A Nanobody on the Helical Surface of a DUF465 Domain-Containing Protein

The surface covered by this binder was built mainly from helices of the target, a DUF465 domain-containing protein from Enterococcus. It was a mixed surface: greasy side chains lay in patches between many lysines, arginines and glutamates, so a binder had to fill the patches and also answer the charges. The binder was a nanobody, a single antibody domain that makes contact mostly through three loops, CDR1, CDR2 and CDR3. The structures were computed, not measured, and each effect reported here rests on how a structure prediction model rated the interface; whether any of these designs really binds is unknown. Residues are numbered sequentially along each chain as shown, not by an antibody numbering scheme.

Target sequence: MTTEFEVKMKQLHDKYGNLTLEERKAMRECLRKRYPLTFRRTESLKHDIVRLEAKRTQLELDGKHETDLSEVEKKVLEKKEAFLKLLVEVKKKEERR

Starting nanobody sequence: QVQLVESGGGLVQPGGSLRLSCVASGFTSDNYSTNWFRQAPGKEREFVAGVFSSVDYTYYADSVKGRFTVSRDDAKNTVYLQMNSLKPEDTGVYYCKRRDFDRGLVLWGQGTQVTVSS

In the starting model, CDR2 lay over the target's M9, I49, V50 and F83, with K46 and K80 nearby. CDR1 reached H13 and T57, while CDR3 placed K97 and R99 against the acidic residues E6 and E60. Framework residues F37, F47 and W108 added contacts with A54, T57 and L61. Each variant below was made from the best design so far and compared with it.

The first variant carried the mutation F52D, in CDR2. F52 had packed against the target's M9, I49 and E53. With F52D, the binder was predicted to bind far more tightly, and the variant became the best design so far. D52 formed a salt bridge with the target's K80, although it also sat close to the like-charged E53. The likely reason is that an acid could pair with the lysine, which phenylalanine could not.

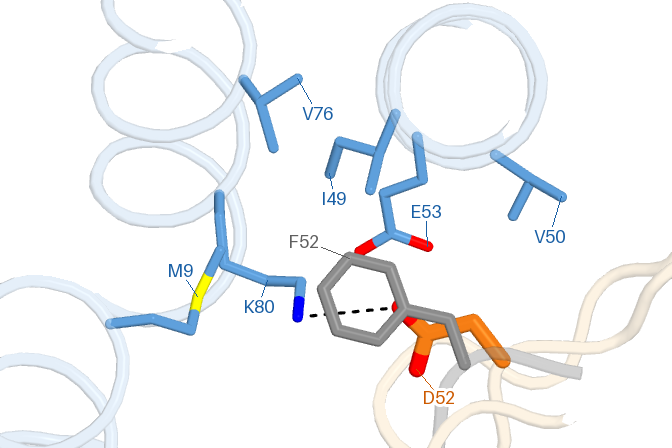
F52D in the binder, with the old side chain in gray, the new one in orange and the target's M9, I49, V50, E53, V76 and K80 in blue. Throughout, dashed lines are the polar contacts of just the one model drawn; the text goes by what most predictions agree on, which may be fewer bonds.

The next variant carried R103L, in CDR3. R103 had made only a marginal contact with the target's K10. The grip of this variant on the target was predicted to loosen, and the best design so far was kept. L103 made no steady contact, and the binder's V55 no longer packed on I49. Since so little had been touching at position 103, the contacts do not really explain the loss.

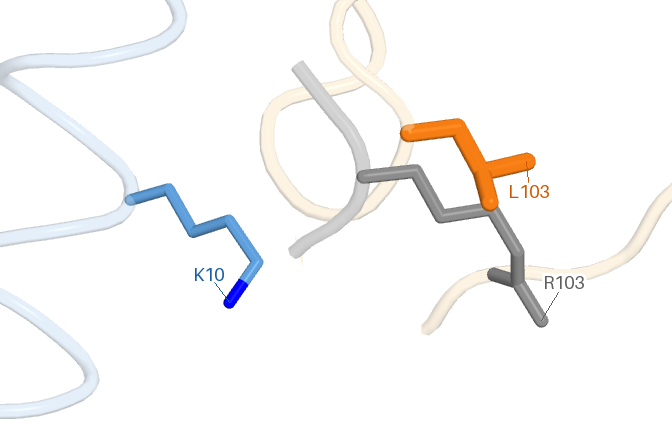
R103L in the binder, near the target's K10.

N31S came next, in CDR1. N31 had packed on the target's H13, and its side chain had hydrogen-bonded to the backbone of G17 and to R24. When compared with the best design so far, N31S was predicted to produce equivalent binding, and it was not carried forward. S31 only grazed H13 and R24. The smaller polar side chain gave up visible contacts at no predicted cost, which suggests that those contacts contributed little in this setting.

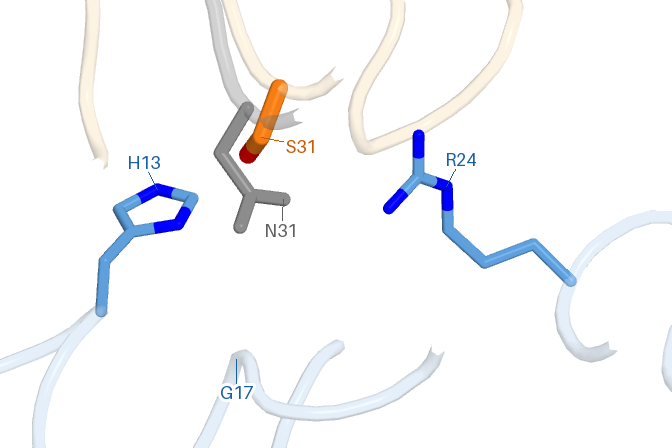
N31S in the binder, with the target's H13, G17 and R24.

The following variant carried D56G, in CDR2. D56 had come only loosely near the target's K46. The modelled interface of this variant was likely worse than that of the best design so far, which therefore stayed in place. G56 made slight contact with R24, while the binder's D30 and N31 lost their contacts with L21 and R24. One plausible reason is the loss of a negative charge from a neighborhood rich in lysine and arginine.

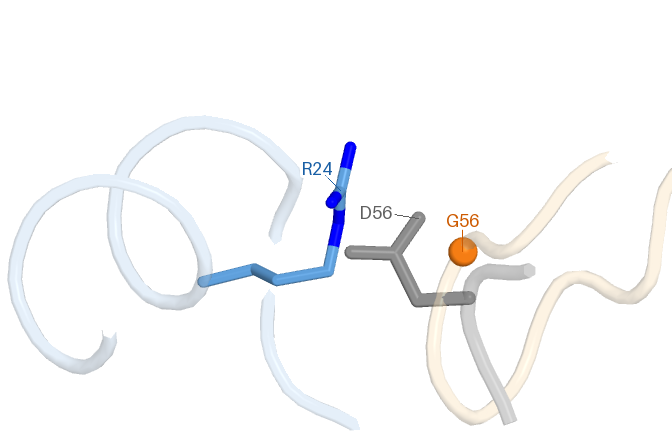
D56G in the binder, with the old binder laid onto the new pose and the target's R24 shown.

Two mutations were then made together: T34I in CDR1 and Y57G in CDR2. T34 had no steady contact with the target. Y57 had packed on K46, H47 and V50 and had also hydrogen-bonded to H47. The double variant was predicted to bind the target more strongly, and it became the best design so far. I34 still made no steady contact, and G57 barely reached K46 and V50. The contacts do not explain a gain that came with the loss of a well-engaged tyrosine, and the pair leaves open which mutation was responsible.

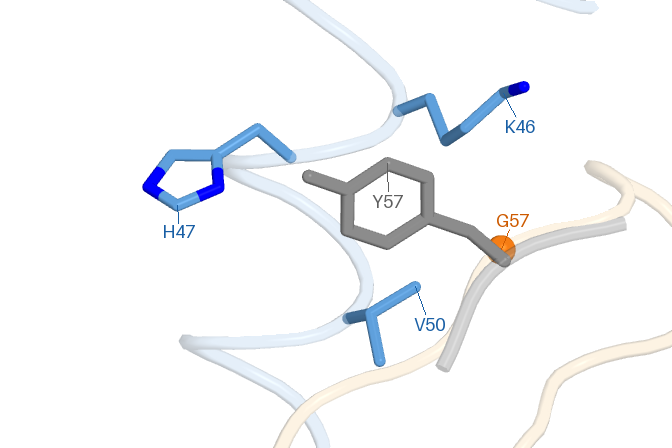
Y57G in the binder, with the target's K46, H47 and V50.

V55S followed, in CDR2. V55 had packed on the target's K46, I49 and F83. With V55S, the binder was expected to bind far less tightly, and the best design so far was unchanged. S55 still lay against K46 and F83 but lost I49, and N31 lost its hydrogen bonds to G17 and R24. A small polar side chain was probably a poor replacement for an aliphatic one beside isoleucine and phenylalanine.

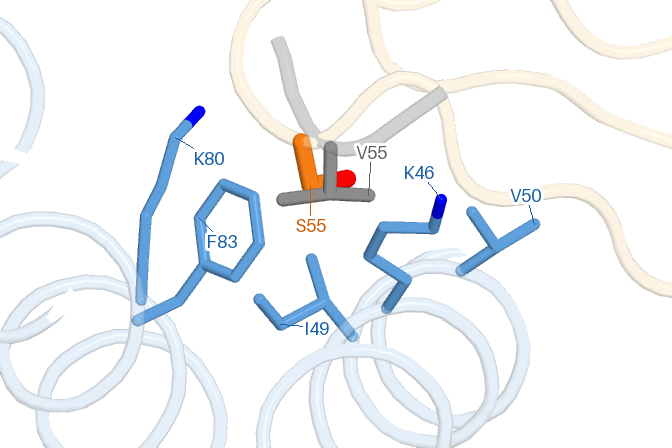
V55S in the binder, with the target's K46, I49, V50, K80 and F83.

The next variant carried Y59D, at the edge of CDR2. Y59 had packed on the target's V50, R51 and A54. The grip of this variant was predicted neither to tighten nor to loosen, and it was not carried forward. The binder settled in a somewhat shifted pose, in which D59 packed on H47 and V50 and formed a salt bridge with R51. That new charge pairing may have made up for the lost aromatic surface.

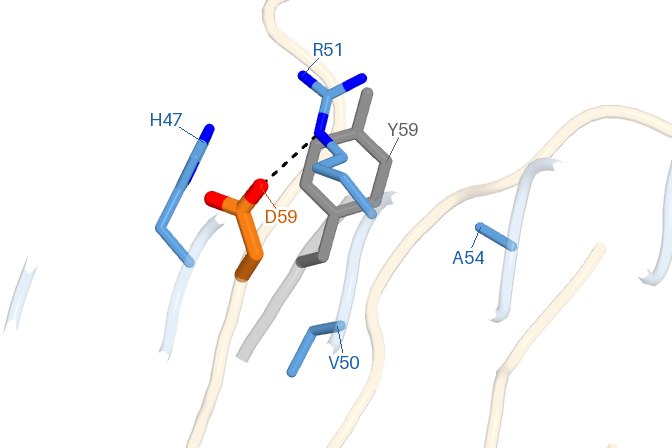
Y59D in the binder, with the target's H47, V50, R51 and A54.

Position 52 was then changed again, by D52Y. D52 had held its salt bridge with the target's K80 while packing on E53, close to that residue's like charge. When compared with the best design so far, D52Y was predicted to produce looser binding, and D52 was retained. Y52 packed on M9, I49 and K80 and hydrogen-bonded to K80, so it was far from idle. As with the original phenylalanine, aromatic contact here appeared to be worth less than an acid's charge pairing with the lysine.

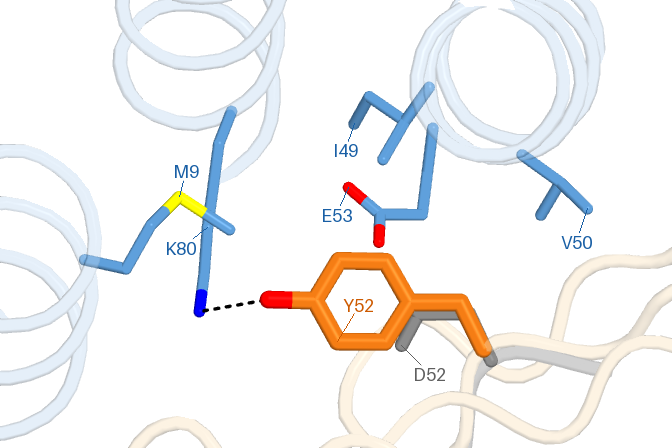
D52Y in the binder, with the target's M9, I49, V50, E53 and K80.

Y59L tested a greasy side chain in place of the tyrosine that had packed on the target's V50, R51 and A54. The modelled interface was likely worse than that of the best design so far, and Y59 stayed. L59 packed on H47, V50 and R51 but no longer on A54. Leucine offered neither tyrosine's aromatic ring nor the salt bridge that aspartate had formed with R51, which may be why it fared worse than both.

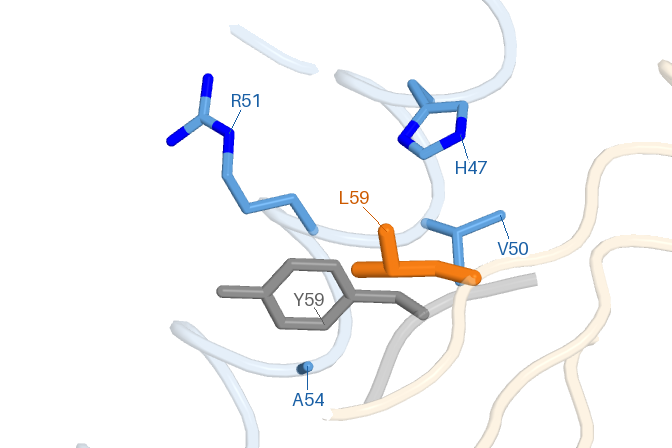
Y59L in the binder, with the target's H47, V50, R51 and A54.

Another pair of mutations, S53D and S54T, fell on neighboring residues in CDR2. The backbone of S53 had hydrogen-bonded to the target's R24, and S54 had hydrogen-bonded to K80. The double variant was predicted to bind the target far less strongly, and it was set aside. D53 kept the backbone hydrogen bond and added a salt bridge with R24, while T54 packed on H13 and K80 and hydrogen-bonded to H13 instead of K80. Losing the hydrogen bond to K80 may have contributed, but the pair alone could not divide the blame.

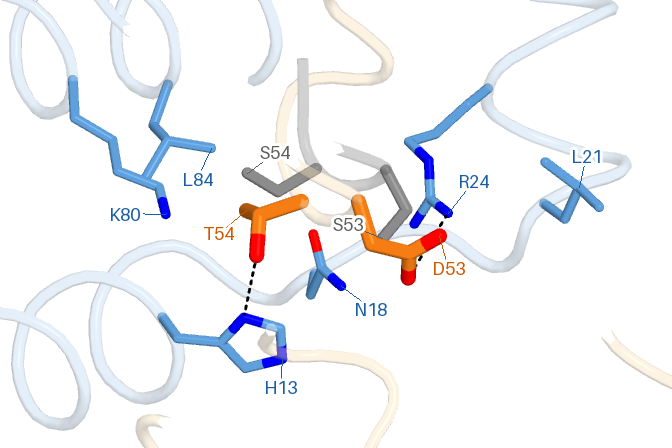
S53D and S54T in the binder, with the target's H13, N18, L21, R24, K80 and L84.

V55P returned to the CDR2 valine that had packed on the target's K46, I49 and F83. With V55P, the binder was expected to bind far less tightly, and V55 was kept. The pose shifted, P55 made no steady contact, and N31 lost its contacts with H13, G17 and R24. Proline's rigid ring restricts the backbone, so it may not have suited the loop shape that this contact needed.

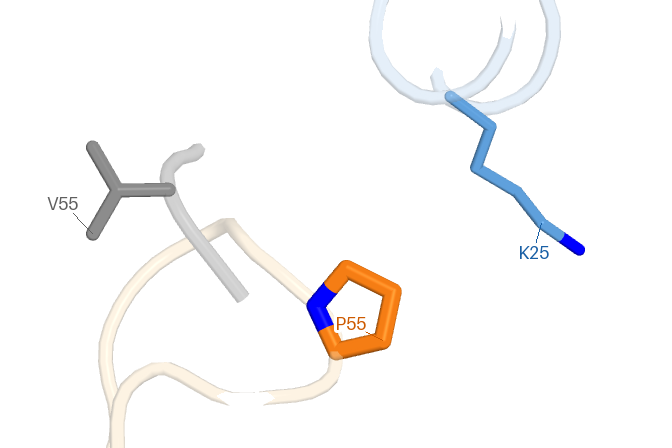
V55P in the binder, with the old binder laid onto the new pose and the target's K25 shown.

V55F placed a large aromatic side chain at the same position, where valine had packed on the target's K46, I49 and F83. The grip of this variant was predicted to loosen greatly, and it was not carried forward. F55 touched more residues than valine had, packing on R24, M27, R28, K46, F83 and L87, but it lost I49. Its bulk was probably too great for the space that valine had filled.

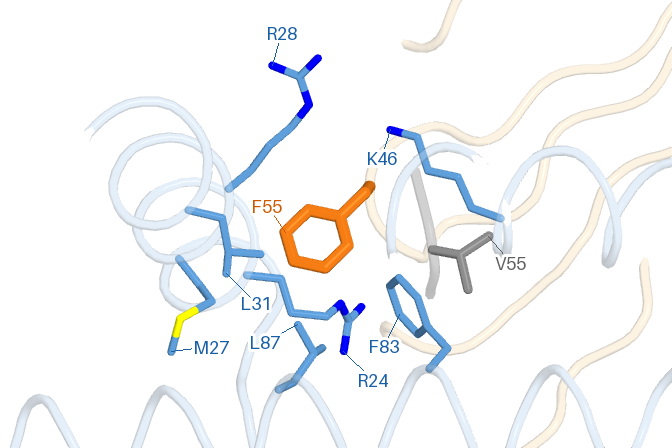
V55F in the binder, with the old binder laid onto the new pose and the target's R24, M27, R28, L31, K46, F83 and L87.

S53D was next made alone, at the serine whose backbone had hydrogen-bonded to the target's R24. When compared with the best design so far, S53D was predicted to produce looser binding, and S53 remained. D53 kept the backbone hydrogen bond and formed a salt bridge with R24, as did the binder's D30, while N31 lost its hydrogen bond to G17. The added charge pairing did not pay, and the contacts do not show clearly why. The drop was smaller than for the S53D and S54T pair, which suggests that S54T did further harm.

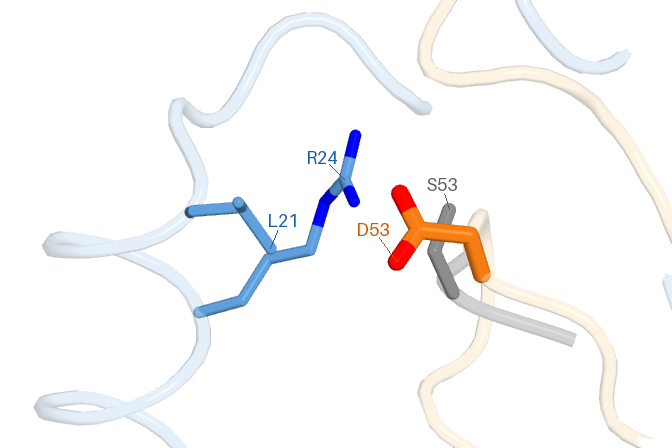
S53D in the binder, with the target's L21 and R24.

The next variant joined N31S in CDR1 to G57Y in CDR2, which restored the original tyrosine. N31 had contacted the target's H13, G17 and R24, while G57 had barely touched K46 and V50. The modelled interface was likely worse than that of the best design so far, which was kept. S31 hydrogen-bonded to N18 and R24, and Y57 regained its packing on K46, H47 and V50 and its hydrogen bond to H47. N31S alone had earlier looked neutral, so the return of tyrosine is the likelier culprit, though that test was made in a different background.

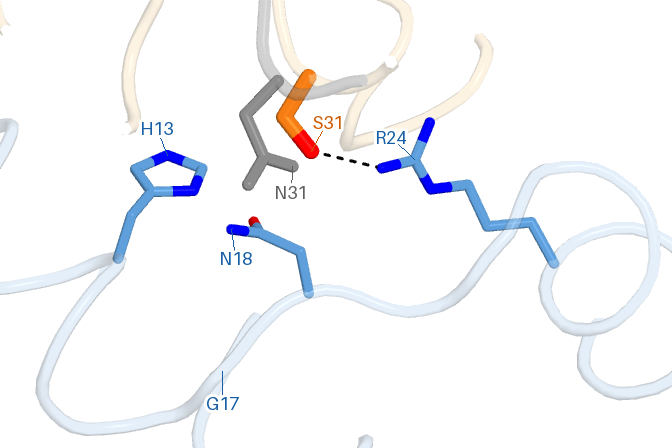
N31S in the binder, from the variant that also carried G57Y, with the target's H13, G17, N18 and R24.

V55I made a modest change to the valine that had packed on the target's K46, I49 and F83. The variant was predicted to bind the target more strongly, and it became the best design so far. I55 packed on I49, K80 and F83. Isoleucine has the same branched, greasy character as valine with slightly more surface, which probably let it fill the patch more fully without phenylalanine's bulk.

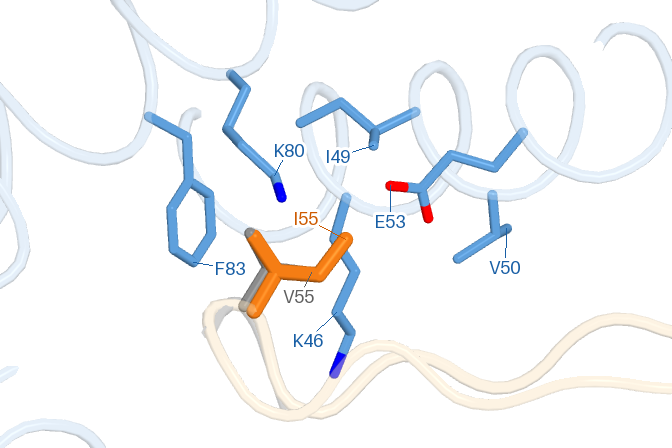
V55I in the binder, with the target's K46, I49, V50, E53, K80 and F83.

G104L changed a CDR3 glycine that had made no steady contact with the target. With G104L, the binder was expected to bind more tightly, and the variant was carried forward. L104 packed on T2, E6 and K10. A greasy side chain probably covered surface that glycine, having no side chain, had left exposed.

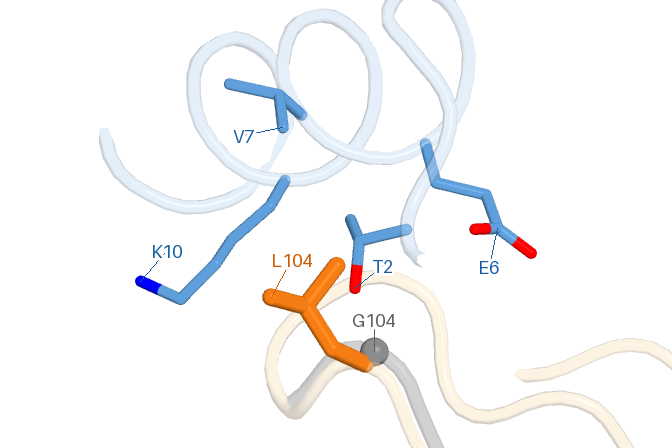
G104L in the binder, with the target's T2, E6, V7 and K10.

That variant was the best overall. It combined T34I, F52D, V55I, Y57G and G104L, and it was predicted to bind far more strongly than the starting design, with a confidently modelled interface.

Final nanobody sequence: QVQLVESGGGLVQPGGSLRLSCVASGFTSDNYSINWFRQAPGKEREFVAGVDSSIDGTYYADSVKGRFTVSRDDAKNTVYLQMNSLKPEDTGVYYCKRRDFDRLLVLWGQGTQVTVSS

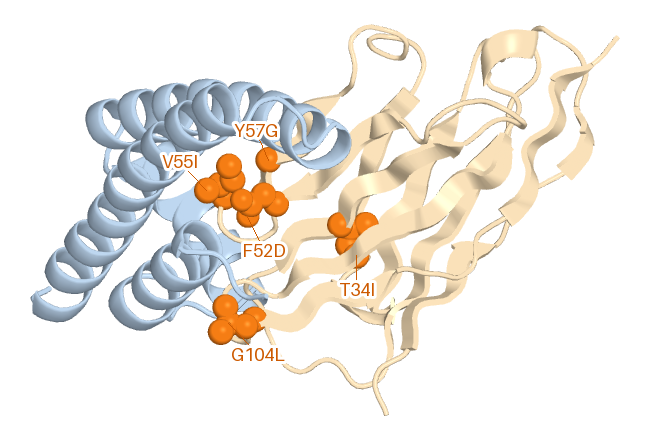
The whole final complex, with the target in pale blue, the binder in pale orange and the side chains that differ from the start as orange spheres.

For this target, the predictions favored a CDR2 that combines charge with a close greasy fit. Position 52 wanted an acid to pair with the target's K80; phenylalanine and tyrosine both rated lower. Position 55 wanted a branched aliphatic side chain against I49 and F83, isoleucine above valine, and serine, proline and phenylalanine were best avoided. Position 53 was better left as serine, and S54 probably deserved keeping too, though S54T was tried only alongside S53D. D56 was favored over glycine. Position 59 accepted tyrosine or aspartate, but not leucine. Glycine at 57 appeared better than tyrosine, though it was never tested alone, and the value of I34 remains unknown.

In CDR1, position 31 tolerated asparagine or serine in the one test that isolated it. In CDR3, leucine at 104 was favored for covering T2, E6 and K10, while R103 was better kept than changed to leucine. K97 and R99 paired with the acidic E6 and E60 in the final model, which makes them sensible to retain, although neither was varied. The broader lesson is that new contacts alone did not guarantee a better prediction: V55F, S53D and D52Y all gained some and still fell behind.